# Side-chain replacements in a minibinder for shikimate kinase

The target was shikimate kinase.

Target sequence: MSKRYEKIFLIGMPGCGKTTMGKVLAKELKYNFYDMDDYIEEMSGKTIKEIFSKSEEHFRDLETEACKHLNKKRRSVISTGGGVIKRDENIDIIKENSLVVFINRPVEKIIEDVDINSRPLLQGGKERLYNLYNERIYKYKKAADIEIINEGFIRDTIDSIKREVKGKIKE

Starting binder sequence: QEKALKQVLDLFEYFLERYLNRKLNVEEVEEYYKVFKNIIEENGLDSEEAKEILEVVEEMIKAMKEEEKKQ

Predicted starting complex, target first:
Amino acid sequence: MSKRYEKIFLIGMPGCGKTTMGKVLAKELKYNFYDMDDYIEEMSGKTIKEIFSKSEEHFRDLETEACKHLNKKRRSVISTGGGVIKRDENIDIIKENSLVVFINRPVEKIIEDVDINSRPLLQGGKERLYNLYNERIYKYKKAADIEIINEGFIRDTIDSIKREVKGKIKE
Amino acid sequence: QEKALKQVLDLFEYFLERYLNRKLNVEEVEEYYKVFKNIIEENGLDSEEAKEILEVVEEMIKAMKEEEKKQ
Repeated sequence: MSKRYEKIFLIGMPGCGKTTMGKVLAKELKYNFYDMDDYIEEMSGKTIKEIFSKSEEHFRDLETEACKHLNKKRRSVISTGGGVIKRDENIDIIKENSLVVFINRPVEKIIEDVDINSRPLLQGGKERLYNLYNERIYKYKKAADIEIINEGFIRDTIDSIKREVKGKIKE
Repeated sequence: QEKALKQVLDLFEYFLERYLNRKLNVEEVEEYYKVFKNIIEENGLDSEEAKEILEVVEEMIKAMKEEEKKQ
């Protein structure tokens, strides 16, 4: 029996384009858009920097609460932070009533975007991105209902997401 | 030390996501630098990873300030 969802959660690496594409996707689907990190700041009344300066665990607790709140939203596209998959509880919450889309942008493409914008990473920053990818790729793939490769033009990737979600979400 | 290093690495990951998404101006990046430095110094963290994070953020600040001078 096919279930049609009213929510799309976008997951993926830092720099994979979740927020940018999420905004465009939401507009074209006539859905609301939420950025989870912005939502955490609104919900807590503090910046993420302030939250993290106290403890990483406190941030993760607020991230889990944000998952619970956003899971109640209707007709929405939600972009997540790269670390949302660190707690299995978060995955369980978002998958209960949402379609989870993994935007897989190869790390080399993320690095190219930074170089093109004249904001080069040191070798340490590049190495960090590769380490994050290696640590997380299985969790992203396991959590996702749909995996979309983002190798090039944003328009092509958005069109691919729209094709894959067709028939799985409510109009 | 392990707890402090984890805190710095996780914060850097969050910072990097915002930096790559162009959500930060140079003043905000400088604020992150101070937070990284404070955590590192308060905990006596002497790892190569912590040093690399400070260097990376310093270079990002330098690059952003050079971009501003061109305007």

All structures and binding effects were predicted by computation, and none was measured experimentally.

## Step 1: L20R, R22H and A63P

The L20R, R22H and A63P variant was predicted to come out behind the starting design, which remained the running best. Binder L20, in helix 1, had rested against target P14, G15 and V114, whereas loop residue R22 and helix 3 residue A63 made little contact. The variant could not be placed reliably. Either a charge in that nonpolar patch or a helix-breaking proline could have been responsible.

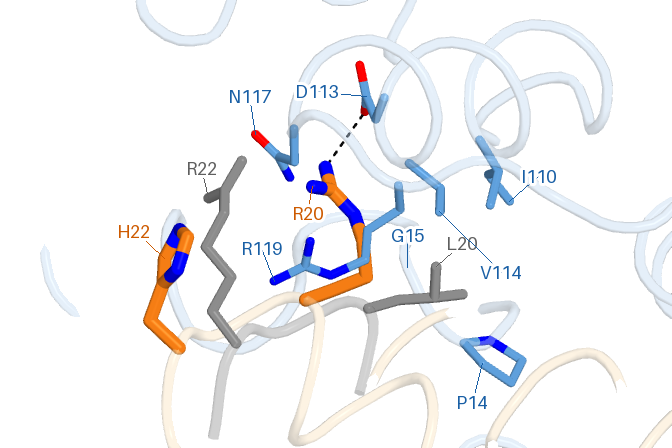
L20R and R22H near target P14, G15, V114 and R119, with old side chains gray, new ones orange and target residues blue. Throughout, dashed lines are the polar contacts of just the one model drawn; some don't hold up in repeat predictions, and the text doesn't count them.

## Step 2: Q7D, K23R and V56S

The sequence containing Q7D, K23R and V56S bound with about the same predicted tightness and was not kept. Binder position 7 exchanged a hydrogen bond to the target F52 backbone for a position beside the like-charged target E56, and S56 lost valine's contact with target L122. R23 bridged to target D38 as well as D35, so gains and losses may have cancelled.

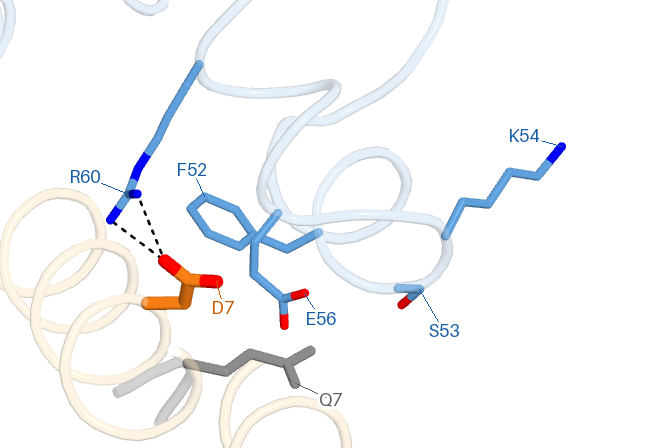
Q7D near target F52, E56 and R60.

## Step 3: E13K

In the E13K variant, the binder's predicted hold was weaker, and the replacement was discarded. Binder E13, in helix 1, had lain against target L132 and formed a salt bridge with target R136. No dependable complex emerged with lysine, probably because the charge reversal turned that attraction into repulsion.

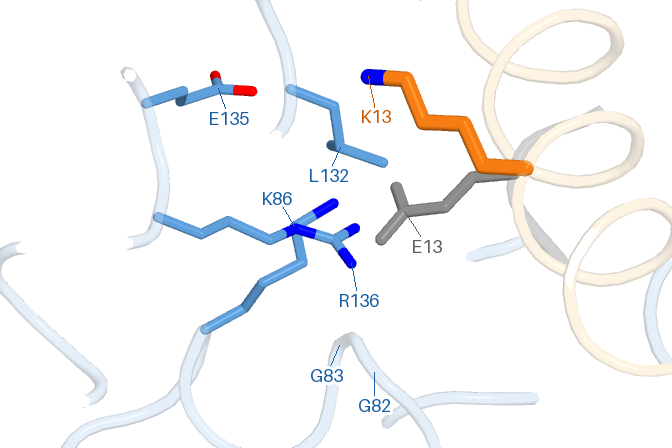
E13K near target L132 and R136.

## Step 4: K6R and L20I

Swapped into the running best, K6R and L20I boosted predicted binding and were carried forward. Binder R6 touched target E56 without lysine's salt bridge. I20 kept target P14 and V114 but lost G15, while binder V35 gained contact with target S53. Isoleucine preserved the nonpolar character of this site, but the contacts did not clearly explain the improvement.

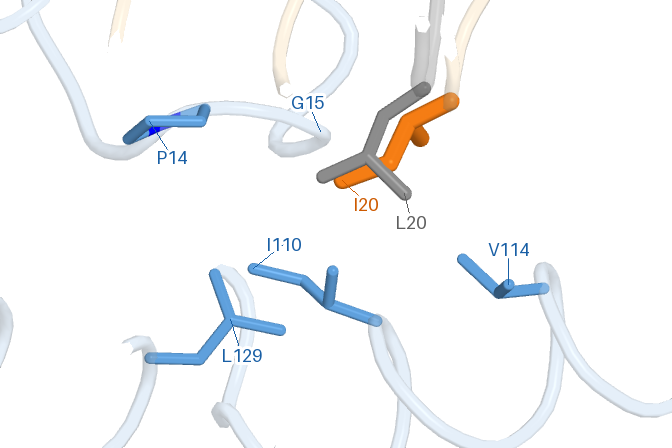
L20I near target P14, G15 and V114.

## Step 5: E17D and V56E

For the E17D and V56E variant, binding was expected to be stronger than the running best's, and both were adopted. The shorter binder D17 stayed against target P14 and traded a salt bridge with target K18 for a hydrogen bond to the G15 backbone. In helix 3, valine had touched target G124, whereas glutamate met target L122 and bonded to its backbone. Binder E67 also gained a salt bridge with target R119. Either replacement may have helped by pairing a carboxylate with the target's main chain.

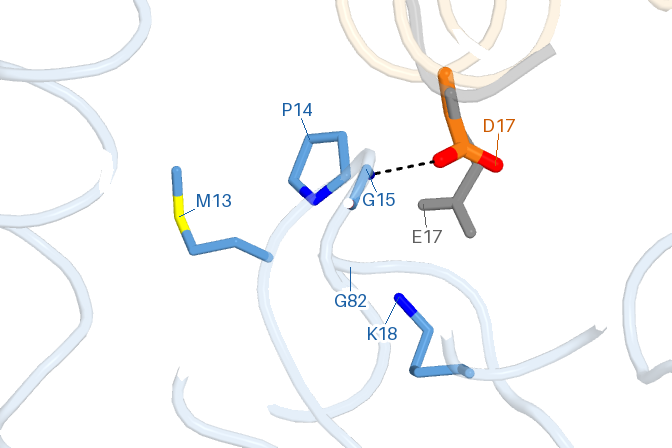
E17D near target P14, G15 and K18.

## Step 6: E13L and K23V

The E13L and K23V variant was predicted to fall far behind the running best and was dropped. It yielded no reliable binding arrangement. Binder K23 had only grazed the target, but E13 had bonded to target R136 and the G83 backbone. Leucine can make neither bond, making position 13 the likelier cause, consistent with step 3.

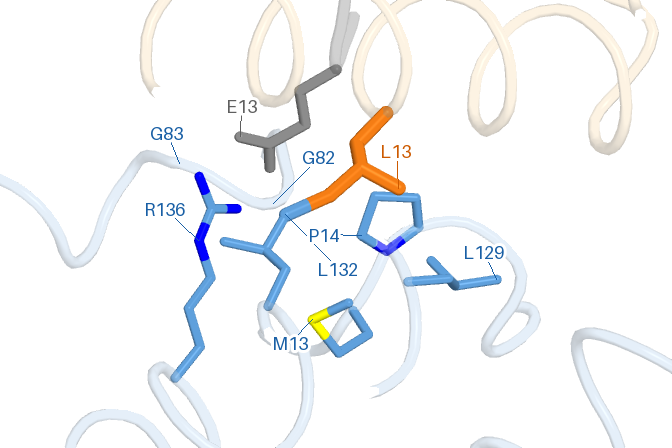
E13L near target P14, G83, L132 and R136.

## Step 7: K23Y and I53R

The sequence containing K23Y and I53R bound far more loosely in the model and was set aside. Binder K23 had been peripheral, while I53, in helix 3, had leaned against target R128. The variant's placement was uncertain. Arginine may have been repelled by R128, although the tyrosine's effect was not separated.

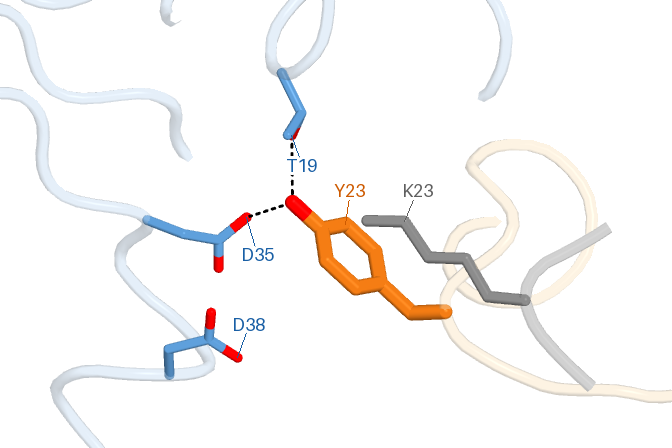
K23Y near target T19, D35 and D38.

## Step 8: D10G

In the D10G variant, the binder's predicted hold was stronger, and it became the running best. Binder D10, in helix 1, had formed salt bridges with target R60 and K86 but also pressed against target F52 and the like-charged E56. Glycine only brushed F52. Relief from repulsion or crowding apparently outweighed the two lost salt bridges.

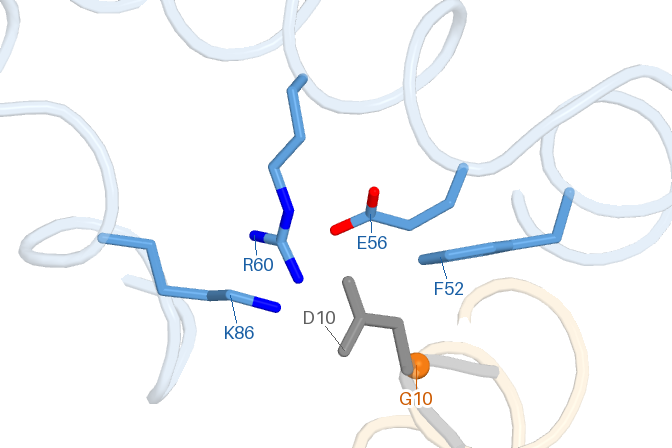
D10G near target F52, E56, R60 and K86.

## Step 9: R22G, K23F and V29A

Introduced together, R22G, K23F and V29A improved predicted binding and were retained. In the binder loop, G22 gave up arginine's contact with target N117, and F23 lightly touched target T20. Position 29, in helix 2, stayed clear of the target. Binder I20 gained nonpolar contacts with target I110 and L129, so the benefit may have come indirectly, through a reseating of helix 1.

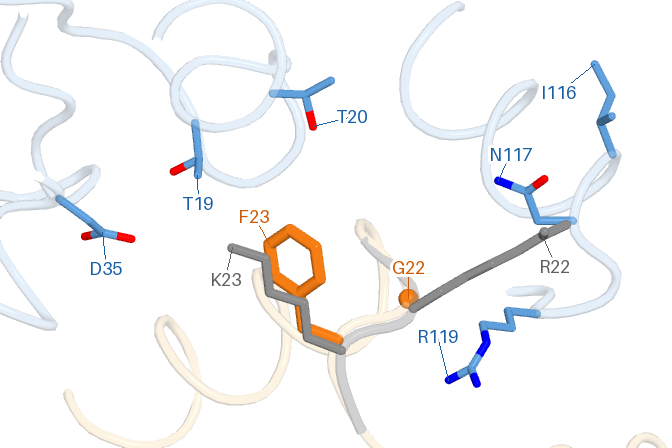
R22G and K23F near target T20, N117 and R119.

## Step 10: F12R, I20F and L24Q

With F12R, I20F and L24Q, binding was expected to be far weaker than the running best's, which was kept. Binder R12 put a positive charge against target R128, where phenylalanine had rested. F20 met target P14, L121 and L129 but lost G15, I110 and V114, and Q24 lacked the earlier backbone hydrogen bond to target R119. The binder shifted, and its D17 lost the bond to target G15. Repulsion and excess bulk were both plausible causes.

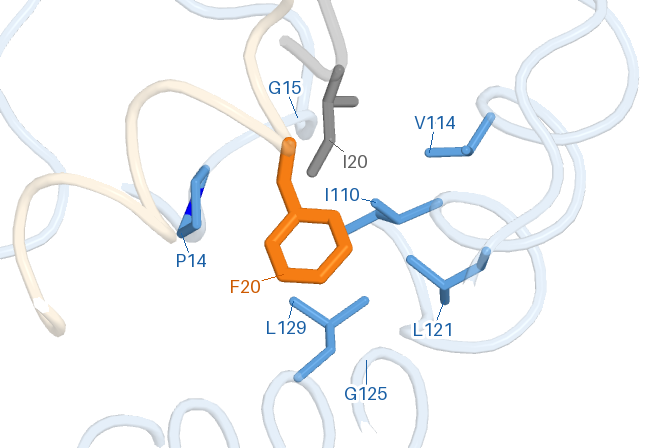
I20F near target P14, I110, V114, L121 and L129.

## Step 11: E31W and E56L

The E31W and E56L variant was predicted to come out far behind the running best and was not adopted. In helix 2, binder W31 still touched target K49 but lost the salt bridge. Binder L56 remained beside target G124, G125 and R128, without glutamate's bonds to the G125 backbone and R128. Nonpolar contact seemed a poor substitute for these polar pairings.

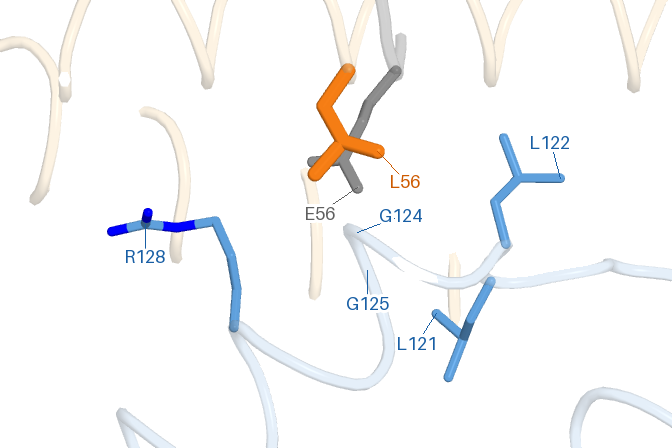
E56L near target L122, G124, G125 and R128.

## Step 12: D17R and E49A

The sequence containing D17R and E49A bound more loosely by prediction and was discarded. Binder R17 reached target T19, D35 and D37, forming a hydrogen bond and two salt bridges, but lost the bond to the target G15 backbone. In helix 3, A49 traded a salt bridge with target R128 for a backbone hydrogen bond. Binder Y19 also lost its bond to target R119. The new bridges apparently did not compensate.

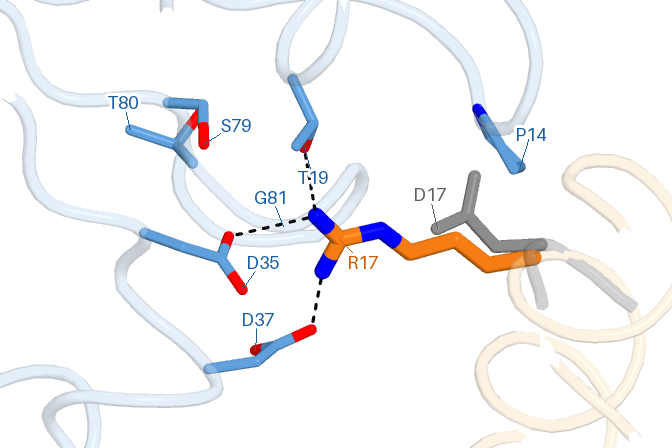
D17R near target P14, T19, D35 and D37.

## Step 13: L11K, Y14F and I53M

In the L11K, Y14F and I53M variant, the binder's predicted hold was far weaker, and none was kept. Binder K11 bonded to the target F52 backbone but lost leucine's contact with target K49. F14, lacking the hydroxyl, left target D37 and lay against I48, F52 and F59, while M53 lost target R128. Binder Q7 also lost its hydrogen bonds to the target backbone, suggesting that helix 1 fitted less well.

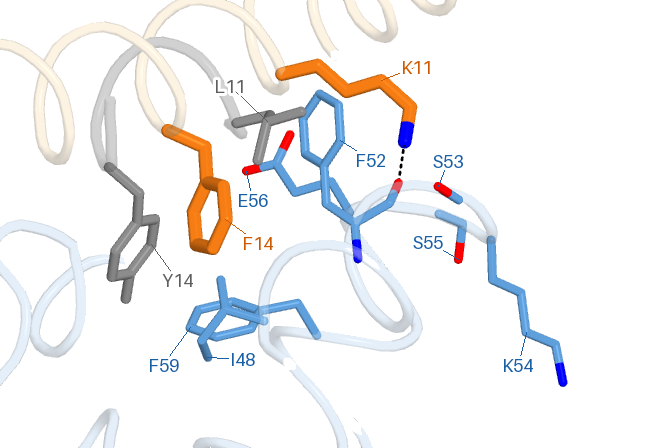
Y14F and L11K near target I48, F52 and F59.

## Step 14: G10D, F12E and I53S

Swapped into the running best, G10D, F12E and I53S greatly impaired predicted binding and were dropped. Binder D10 regained its salt bridges and its unfavorable proximity to target E56, reversing step 8. E12 formed a salt bridge with target R128, but S53 lost contact with that arginine and binder E49 lost its bridge to it. Removing two nonpolar neighbors of R128 may have added to the cost of the aspartate.

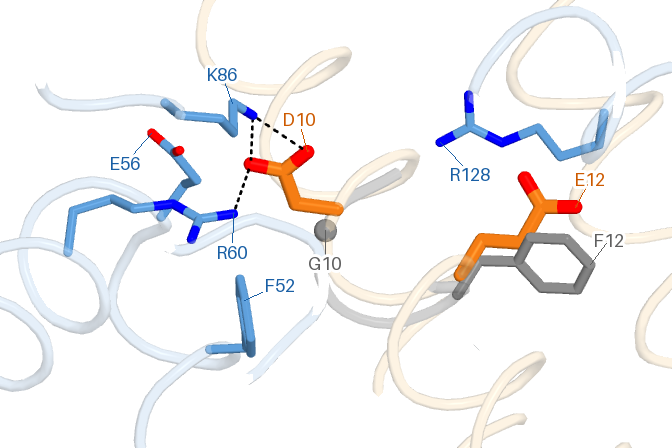
G10D and F12E near target F52, E56, R60, K86 and R128.

## Step 15: E49Q and E52Q

For the E49Q and E52Q variant, binding was expected to be on par with the running best's, which stayed in place. Both helix 3 glutamates had formed salt bridges with target R128, and neither glutamine kept a steady contact. Binder I53 also left R128, while L9 gained contact with it. The bridges appeared dispensable, perhaps because binder E56 offered another acidic partner.

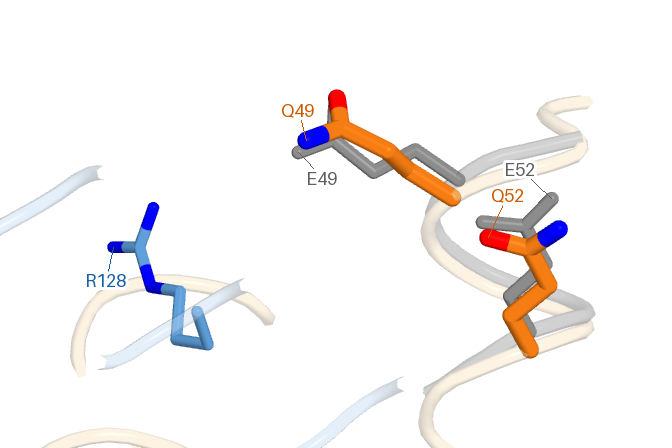
E49Q and E52Q near target R128.

## Step 16: E13D, E49A and E59I

The E13D, E49A and E59I variant was predicted to trail the running best and was set aside. Binder D13 kept target L132 and R136 and added a bridge to R128, but no longer reached P14 or the G83 backbone. A49 left target R128, while I59 touched target L122 as glutamate had. Given step 15, the shortened side chain at position 13 was a plausible cause, though it was not isolated.

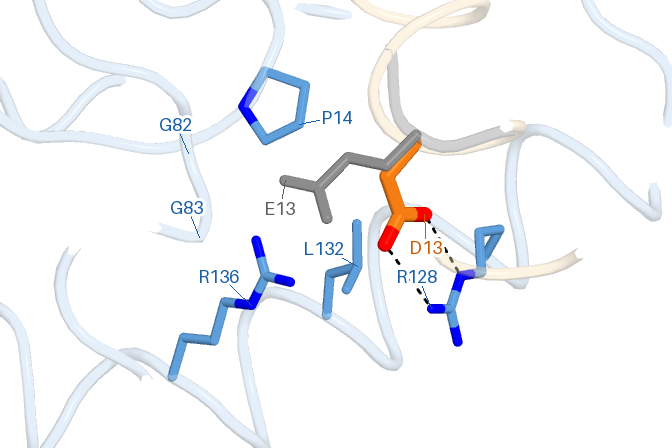
E13D near target P14, G83, R128, L132 and R136.

## Step 17: D17I, F23H and E49K

The sequence containing D17I, F23H and E49K was modelled as binding more loosely and was not retained. Binder I17 still touched target P14 but lost the hydrogen bond to G15, as R17 had. H23 made no steady contact, and K49 lost the bridge to target R128. The missing backbone bond or the charge reversal could each have contributed.

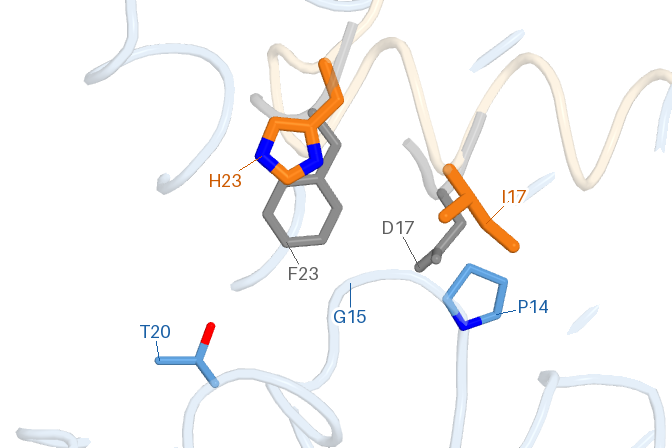
D17I and F23H near target P14, G15 and T20.

## Step 18: L9Y, Y32A and V35A

In the L9Y, Y32A and V35A variant, the binder's predicted hold was weaker, leaving the running best unchanged. Binder Y9 made fuller contact with target R128 than leucine had, but binder E49 lost its bridge there. In helix 2, A35 still touched target K49, whereas A32 scarcely reached it. Reduced cover for that lysine's aliphatic stem may have contributed.

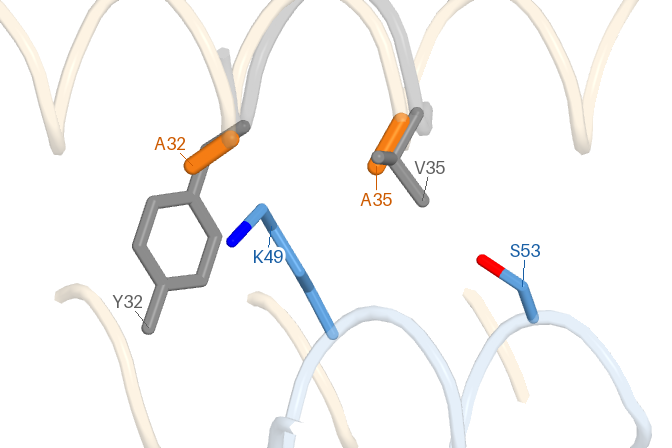
V35A and Y32A near target K49 and S53.

## The overall best design

The best design came from step 9 and carried K6R, D10G, E17D, L20I, R22G, K23F, V29A and V56E. It was predicted to bind far better than the starting design, with a confidently modelled interface.

Final binder sequence: QEKALRQVLGLFEYFLDRYINGFLNVEEAEEYYKVFKNIIEENGLDSEEAKEILEEVEEMIKAMKEEEKKQ

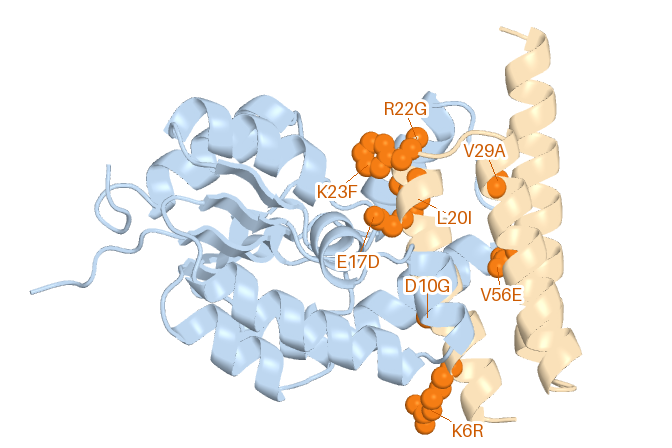
The final complex, with the target pale blue, the binder pale orange and side chains differing from the start as orange spheres.

## What the predictions favored

Helix 1 carried much of the interface. Single replacements gave the clearest evidence, favoring glutamate over lysine at binder position 13, facing target R136, and glycine over aspartate at position 10, beside target E56. Combined replacements favored aspartate at 17 for the target G15 backbone and a medium-sized aliphatic residue at 20 for target I110, V114 and L129. They also supported keeping binder L11 and Y14 against the target's I48–F52 region.

Around target R128, the predictions favored nonpolar binder F12 and I53, with glutamate at 56 also bonding to the target backbone. Neutral glutamines were tolerated at binder positions 49 and 52. On helix 2, binder E31, Y32 and V35 supplied charge and nonpolar cover for target K49.

The predictions argued against positive charges facing target R128 or R136, and against trading bonds to the target backbone for nonpolar contact. Additional salt bridges alone did not ensure stronger predicted binding.